# Substitutions in a minibinder against a Kp4 domain protein

Target, a killer toxin Kp4 domain-containing protein from Sordariomycetes (possibly one domain of it): MRFTIFTTTLLAGLASADRFDCAGSGMCGSAINFVWDCDIAVSAVLIRNNDYNYGAAGSGKHDSAQRGRCKIFIAGPQDCIRTGNQMWNNYQEIRRHGCARCGSKHWGMDNTCRTTVNYVS

Starting 70-residue minibinder: LGLRLVGRMSPEQLRRFFERVKRSGDPDYYRAFLNQLADEAEPPAAREFYERYLPNDPLARAAMARLARR

In silico complex, binder last:
């Protein structure tokens, strides 16, 4: 007897791929030093200890990292939680996707969670 | 552009960029540079930079510890 197991591998490509968008505030395109501030927020203000987690509102986790008008944060249901290392990686992915200013990576079940870099007043 | 390119800079470009970072007087920019170097540069190149220019800097030592775990 052999296996029919190989049919189970056919669903690998059906898992929701993480989705990106470059949406954000209208000020994303015009804010002075915005991308520079984002790079600093991600590289210096994010805390990347193993026990330092960020999360959406209601998660009980840390809120965001911000420099100037640039903020990186998590949004979605209250169980949307990422480490600072995961947020750092998400930021790199957002930039590699082609978002020059603001943008989001959507993740989790049905892409209901997101890591977002945006302008804040 | 600068910080995100740190991993692709030559040693001389890194030295000149670091002089800009020091001149800024901005402690977050300083920390961001050290962290970006640890995250993106080739490990031997990053380690040599820290040892050559920052042998006694506690922030460089912390960044180098993270580099070793990469």
């Amino acid at each position: 007897m052999r296996f029919t197991i190989f049919t189970t591998t056919l669903l690998a490509g059906l898992a929701s791929a993480d989705r990106f968008d470059c949406a954000g505030s209208g000020m994303c395109g015009s804010a002075i030093n915005f991308v520079w501030d984002c790079d600093i927020a991600v590289s210096a203000v994010l805390i990347r200890n193993n026990d330092y987690n960020y999360g959406a509102a209601g998660s009980g986790k840390h809120d965001s990292a911000q420099r100037g008008r640039c903020k990186i944060f998590i949004a979605g249901p209250q169980d949307c939680i990422r480490t600072g290392n995961q947020m750092w990686n998400n930021y790199q992915e957002i930039r590699r996707h082609g978002c020059a200013r603001c943008g989001s990576k959507h993740w989790g079940m049905d892409n209901t969670c997101r890591t977002t870099v945006n302008y804040v007043s | 552009l600068g910080l995100r390119l740190v991993g692709r800079m030559s040693p001389e470009q890194l030295r000149r960029f670091f002089e800009r970072v020091k001149r800024s007087g901005d402690p977050d920019y300083y920390r961001a540079f050290l962290n970006q170097l640890a995250d993106e540069a080739e490990p031997p190149a990053a380690r040599e930079f820290y040892e050559r220019y920052l042998p006694n800097d506690p922030l460089a030592r912390a960044a180098m510890a993270r580099l070793a775990r990469r």

The site was largely helical, with target Trp36, Ile40 and Trp88 offering nonpolar surface among polar Asp39, Ser43, Arg48, Arg67 and Arg95. The binder met it mainly through helix 2 and its N-terminal loop.

All structures and effects here were predicted, and none was measured. Each mutant was built on the reference, the best design up to that point. Residues belong to the binder unless labelled as the target's.

## p.Arg4Tyr/p.Pro43Ala/p.Ala65Glu

Loop residue Arg4 formed a salt bridge with target Asp39 but lay near target Arg95. Pro43 (loop) and Ala65 (helix 4) made no lasting contact. In the model, these substitutions seemed highly favorable to binding and were carried forward.

Tyr4 packed against target Arg95, plausibly relieving charge repulsion, though its effect was not isolated. The binder shifted: the Leu3 backbone hydrogen-bonded to target Asp39, Ser24 met target Trp36, and Arg8 approached target Arg96. Arg31 and Ala32 left target Ala44 and Ile40, respectively, and Arg66 moved away from target Arg48.

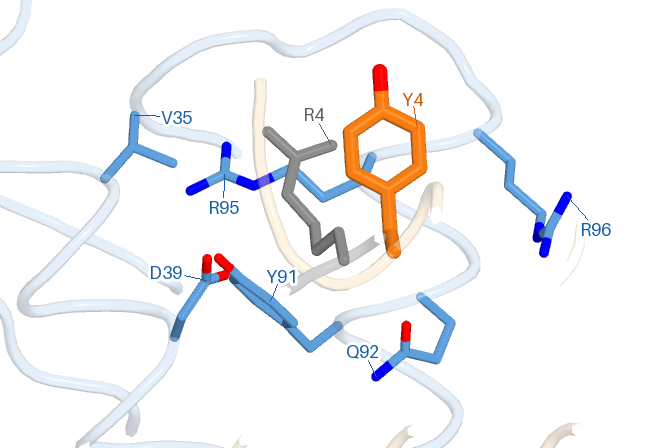
p.Arg4Tyr (old side chain gray, new orange) with target Asp39, Arg95 and Arg96 (blue). The close-ups each come from a single predicted structure, whose polar contacts are dashed; the text counts only contacts that most of the models share.

## p.Asp26Met/p.Asp39Tyr

Loop residue Asp26 hydrogen-bonded to target Trp36 and paired with target Arg67. In helix 2, Asp39 paired with target Arg48 and touched target Trp88. With both replaced, predicted binding came out far weaker than for the reference. No reliable pose emerged, perhaps because polar pairings had been removed at separate parts of the site.

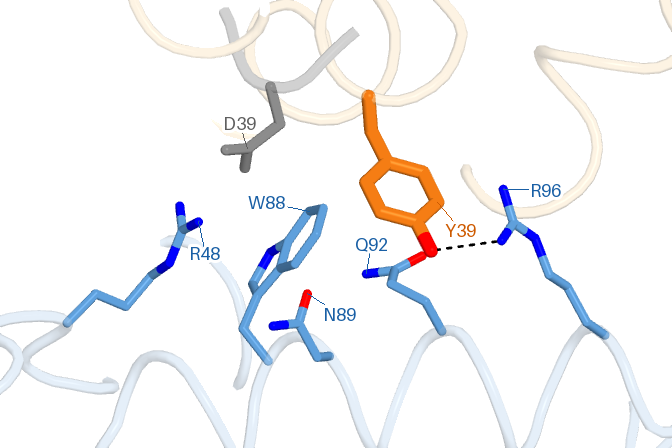
p.Asp39Tyr with target Arg48 and Trp88.

## p.Leu3Met/p.Tyr4Ile

Leu3 held target Asp39 through packing and a backbone hydrogen bond, while Tyr4 lay against target Arg95. The substitutions rendered the binder far less potent in the prediction, with its placement uncertain. Branched isoleucine may have fitted against arginine less well than a flat ring.

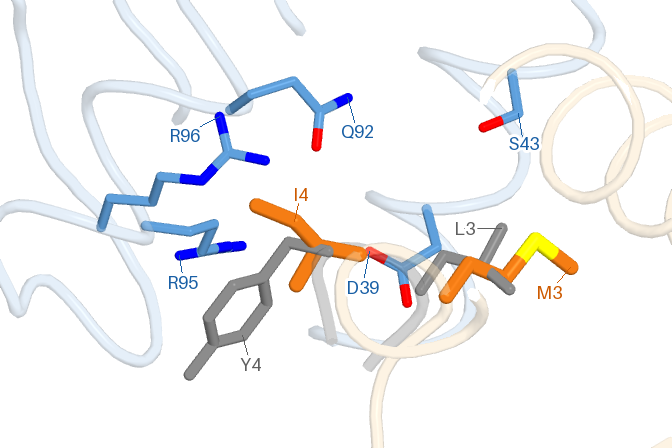
p.Leu3Met/p.Tyr4Ile with target Asp39, Arg95 and Arg96.

## p.Tyr29Phe/p.Glu40Asp

In helix 2, Tyr29 packed against target Trp36, Asp39 and Ile40 and hydrogen-bonded to that aspartate, while Glu40 grazed target Arg96. These conservative substitutions seemed very unfavorable to predicted binding and gave no dependable complex. Phenylalanine lacks the hydrogen-bonding hydroxyl, a possible cause.

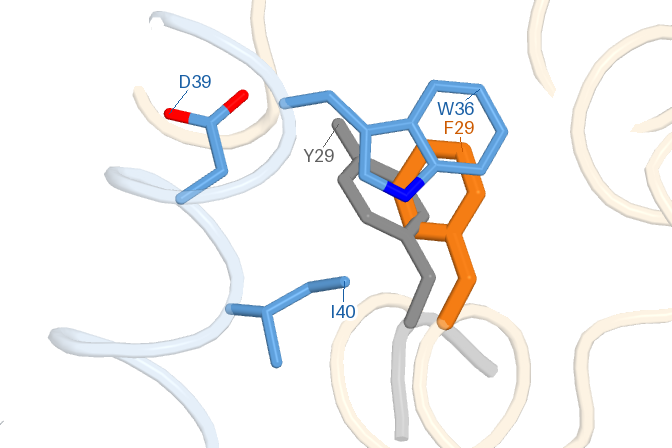
p.Tyr29Phe with target Trp36, Asp39 and Ile40.

## p.Tyr29Arg/p.Asp39Glu

Tyr29 covered target Trp36 and Ile40, and Asp39 bridged to target Arg48. With these substitutions, computed binding came out much weaker. The pose was unresolved, but arginine may have replaced the ring poorly, or the longer glutamate may have strained the salt bridge.

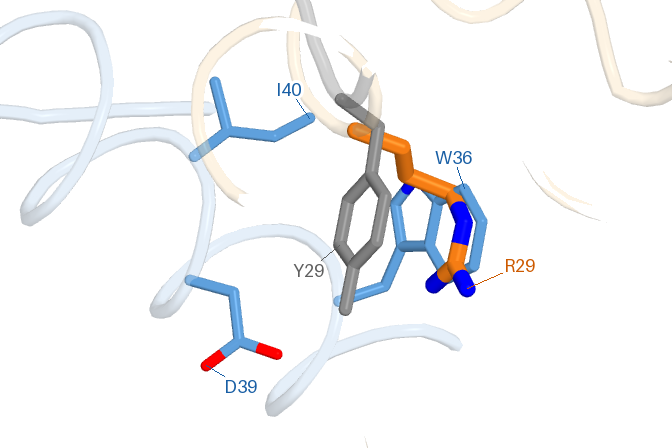
p.Tyr29Arg, overlaid on the reference pose, with target Trp36, Asp39 and Ile40.

## p.Phe49Leu/p.Arg66Ala

Neither Phe49 (helix 3) nor Arg66 (helix 4) consistently touched the target. Replacing them rendered the binder far more potent in the model, and this mutant became the reference.

The new residues also stayed off the interface. Elsewhere, Gln36 gained packing against target Trp88, and Arg70 against target Arg48 and Asn85, while Asp26 lost its salt bridge to target Arg67. The effect was presumably indirect, perhaps through altered helix packing.

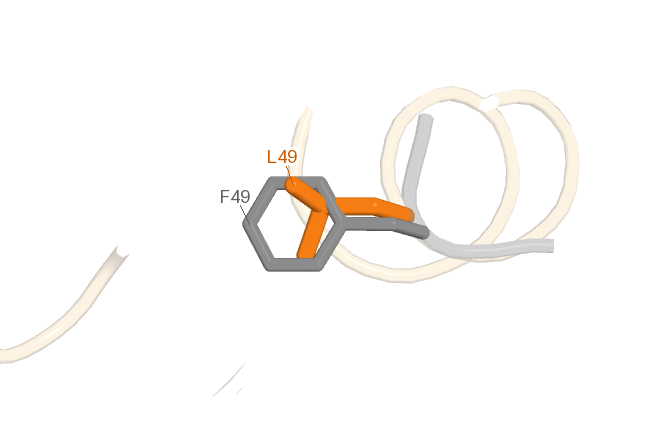
p.Phe49Leu, with no target residue near enough to draw.

## p.Ala32Asn/p.Gln36Tyr

In helix 2, Ala32 sat against target Ser43, while Gln36 hydrogen-bonded to target Ser43 and Gln92 and touched target Trp88. Placed in the reference, the substitutions seemed strongly unfavorable to modelled binding. No convincing pose remained, possibly because larger side chains crowded target Ser43.

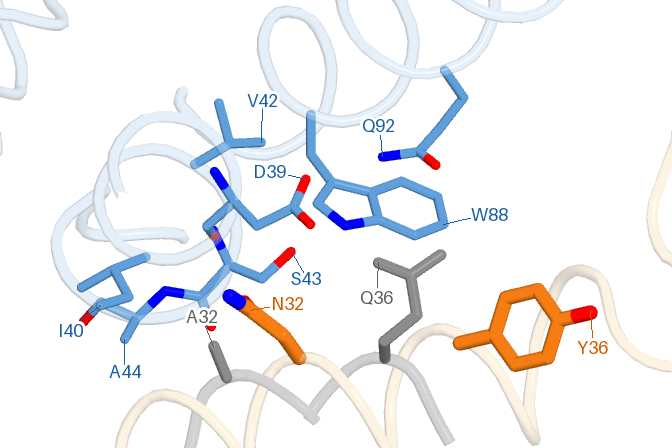
p.Ala32Asn/p.Gln36Tyr, overlaid on the reference pose, with target Ser43, Trp88 and Gln92.

## p.Tyr29Phe/p.Asn35Glu/p.Glu40Tyr

Along helix 2, Tyr29 hydrogen-bonded to target Asp39 and Asn35 to the backbone of target Ser43, while Glu40 brushed target Trp88. With all three replaced, predicted binding came out far weaker and the pose unsettled. Lost hydrogen-bond donors at positions 29 and 35 could explain this.

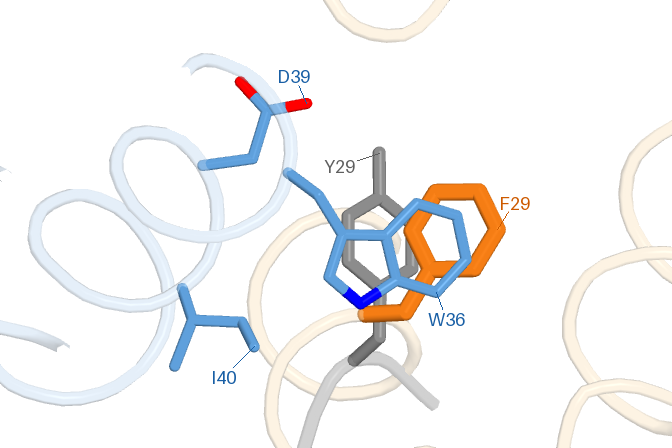
p.Tyr29Phe, overlaid on the reference pose, with target Trp36, Asp39 and Ile40.

## p.Gly2Ser/p.Tyr4Ala

Loop residue Gly2 scarcely reached target Asp39, and Tyr4 rested on target Arg95 and Arg96. The substitutions rendered the binder much less potent in the prediction.

Ser2 hydrogen-bonded to target Asp39 and Tyr91. Ala4 touched target Gln92 and Arg95, and its backbone bonded to target Arg96. Leu5 and Arg8 also gained contacts. However, Gln36 lost its hold on target Ser43 and Trp88, and Arg70 its packing on target Arg48, suggesting that the loop's gains came at the expense of the wider interface.

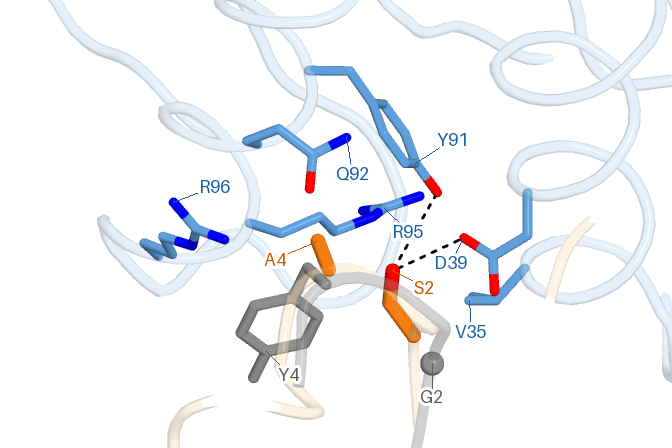
p.Gly2Ser/p.Tyr4Ala with target Asp39, Tyr91, Gln92, Arg95 and Arg96.

## p.Leu3His/p.Arg8Glu

Leu3 contacted target Asp39, and loop residue Arg8 lay against target Arg96 despite their like charges. The pair of substitutions seemed very unfavorable to computed binding and left no trustworthy pose. Glutamate should complement arginine, so altered packing at either position may have outweighed any electrostatic benefit.

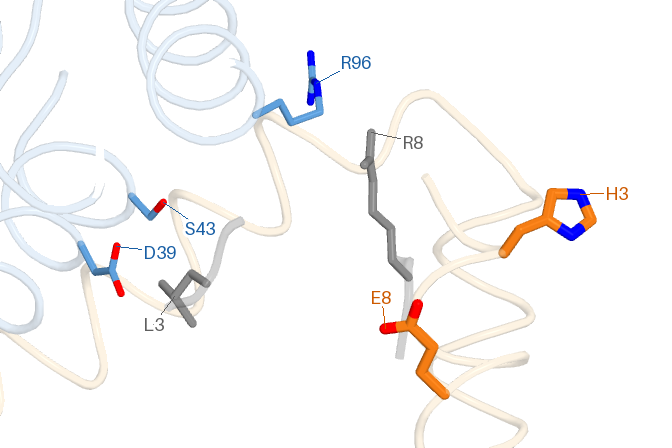
p.Leu3His/p.Arg8Glu, overlaid on the reference pose, with target Asp39, Ser43 and Arg96.

## p.Leu3Asn/p.Ala32Ile

Leu3 packed against target Asp39, and Ala32 against target Ser43. With these substitutions, modelled binding came out far weaker, and the binder could not be placed reliably. Isoleucine may have been too bulky, although losing leucine could also have mattered.

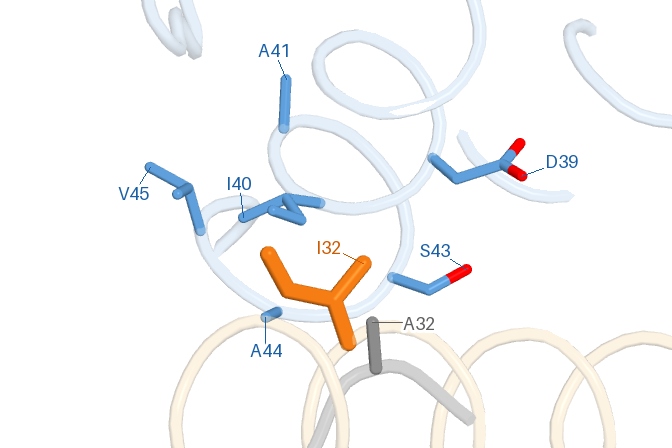
p.Ala32Ile, overlaid on the reference pose, with target Ile40, Ser43 and Ala44.

## p.Tyr29Arg/p.Glu48Asp

Tyr29 engaged target Trp36, Asp39 and Ile40, whereas Glu48 (helix 3) had no stable target partner. The substitutions rendered the binder far less potent in the model, without a clear pose. Loss of the tyrosine was the likelier cause.

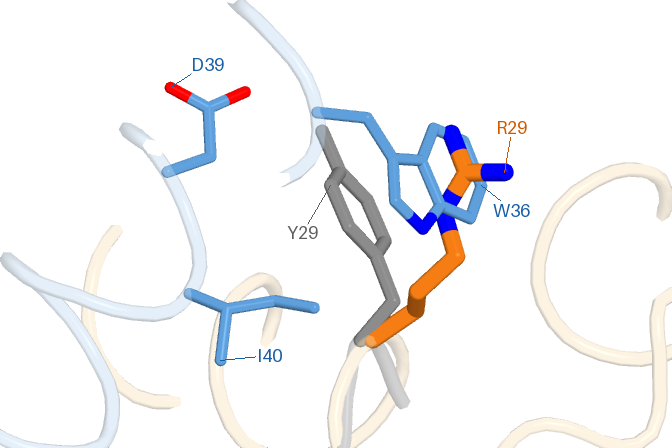
p.Tyr29Arg, overlaid on the reference pose, with target Trp36, Asp39 and Ile40.

## p.Tyr4Phe/p.Arg70Asp

Tyr4 touched target Arg95 and Arg96, and terminal Arg70 touched target Asn85 and the like-charged target Arg48. Replacing both seemed strongly unfavorable to predicted binding and left the geometry uncertain. Either the tyrosine hydroxyl or the arginine's packing may have mattered more than relief of repulsion.

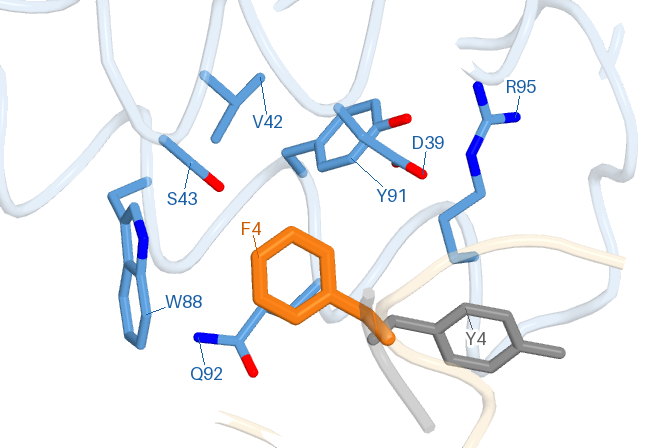
p.Tyr4Phe with target Asp39, Tyr91, Gln92 and Arg95.

## p.Ala32Gly/p.Arg69Trp

Ala32 met target Ser43, and Arg69 (helix 4) skimmed target Asn50. With these substitutions, computed binding came out much weaker, with no credible pose. Glycine may have cost packing and helix stability, though the bulky tryptophan could not be ruled out.

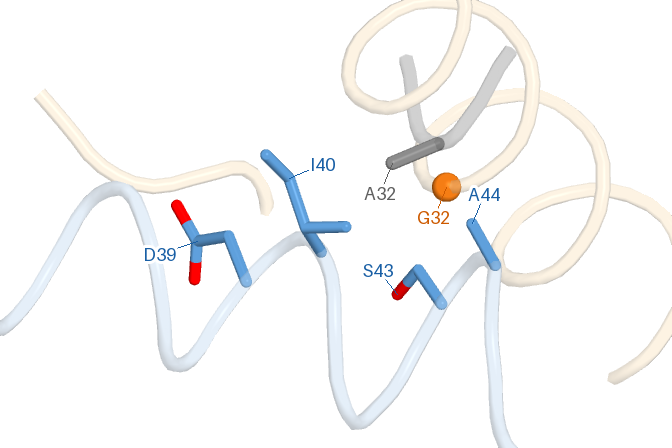
p.Ala32Gly, overlaid on the reference pose, with target Ile40 and Ser43.

## p.Pro55Arg/p.Leu59Glu

Pro55 (loop) and Leu59 (helix 4) had no persistent target contacts. The substitutions rendered the binder more potent in the prediction and were kept. Neither new residue engaged the target, and Arg70 lost its packing on target Asn85, so the contacts did not explain the gain.

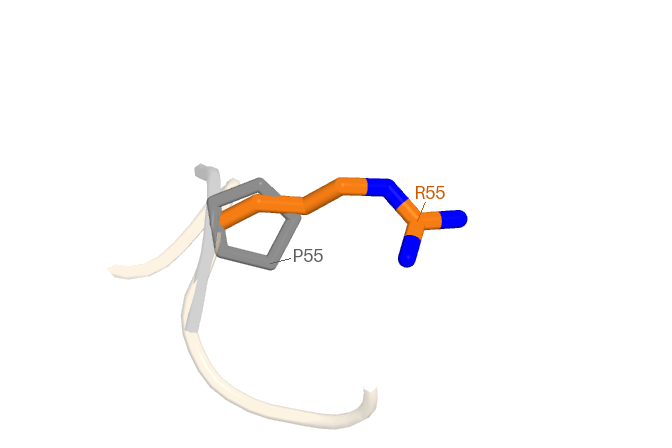
p.Pro55Arg, with no target residue near enough to draw.

## p.Arg8Asp/p.Asp26Ile

Arg8 leaned on target Arg96, and Asp26 hydrogen-bonded to target Trp36. These substitutions seemed very unfavorable to modelled binding, and no secure pose was found. Isoleucine's side chain cannot accept that hydrogen bond, and short aspartate may have forfeited the arginine's packing.

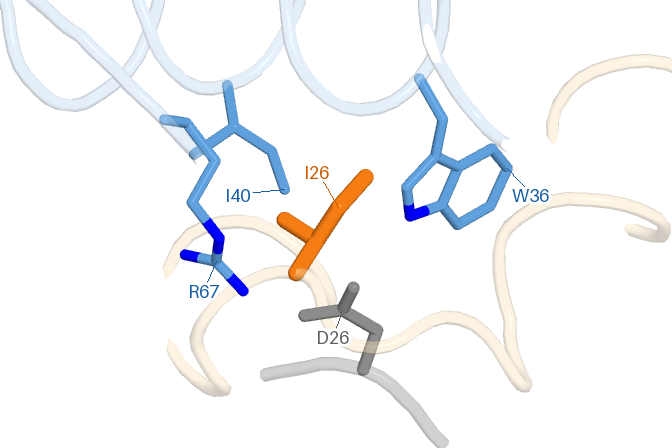
p.Asp26Ile, overlaid on the reference pose, with target Trp36, Ile40 and Arg67.

## The final design and the target's preferences

The best design carried p.Arg4Tyr/p.Pro43Ala/p.Phe49Leu/p.Pro55Arg/p.Leu59Glu/p.Ala65Glu/p.Arg66Ala. It was predicted to bind far better than the start, with a confidently modelled interface.

Final sequence: LGLYLVGRMSPEQLRRFFERVKRSGDPDYYRAFLNQLADEAEAPAARELYERYLRNDPEARAAMEALARR

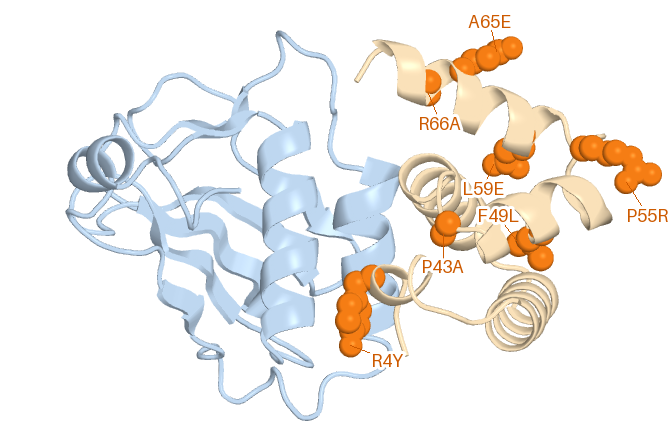
The final complex, with the target pale blue, the binder pale orange and the substituted side chains as orange spheres.

The predictions favored an interface carried by helix 2. Tyr29 supplied a ring for target Trp36 and Ile40 and a hydroxyl for target Asp39. Small Ala32 and the amides Asn35 and Gln36 fitted around target Ser43, while acidic Asp28, Asp39 and Glu40 paired with target Arg67, Arg48 and Arg96, respectively. In the loops, they favored Leu3 against target Asp39, Tyr4 against target Arg95 and Arg96, Arg8 beside the latter, and a hydrogen-bond acceptor at position 26 for target Trp36.

They disfavored mutants that replaced Leu3, Tyr4, Tyr29, Asp26 or Asp39, resized Ala32, or reversed the charge of Arg8 or Arg70. Because substitutions always came in groups, these individual preferences remain inferences. Once Tyr4 was in place, further predicted gains came only from positions outside the interface.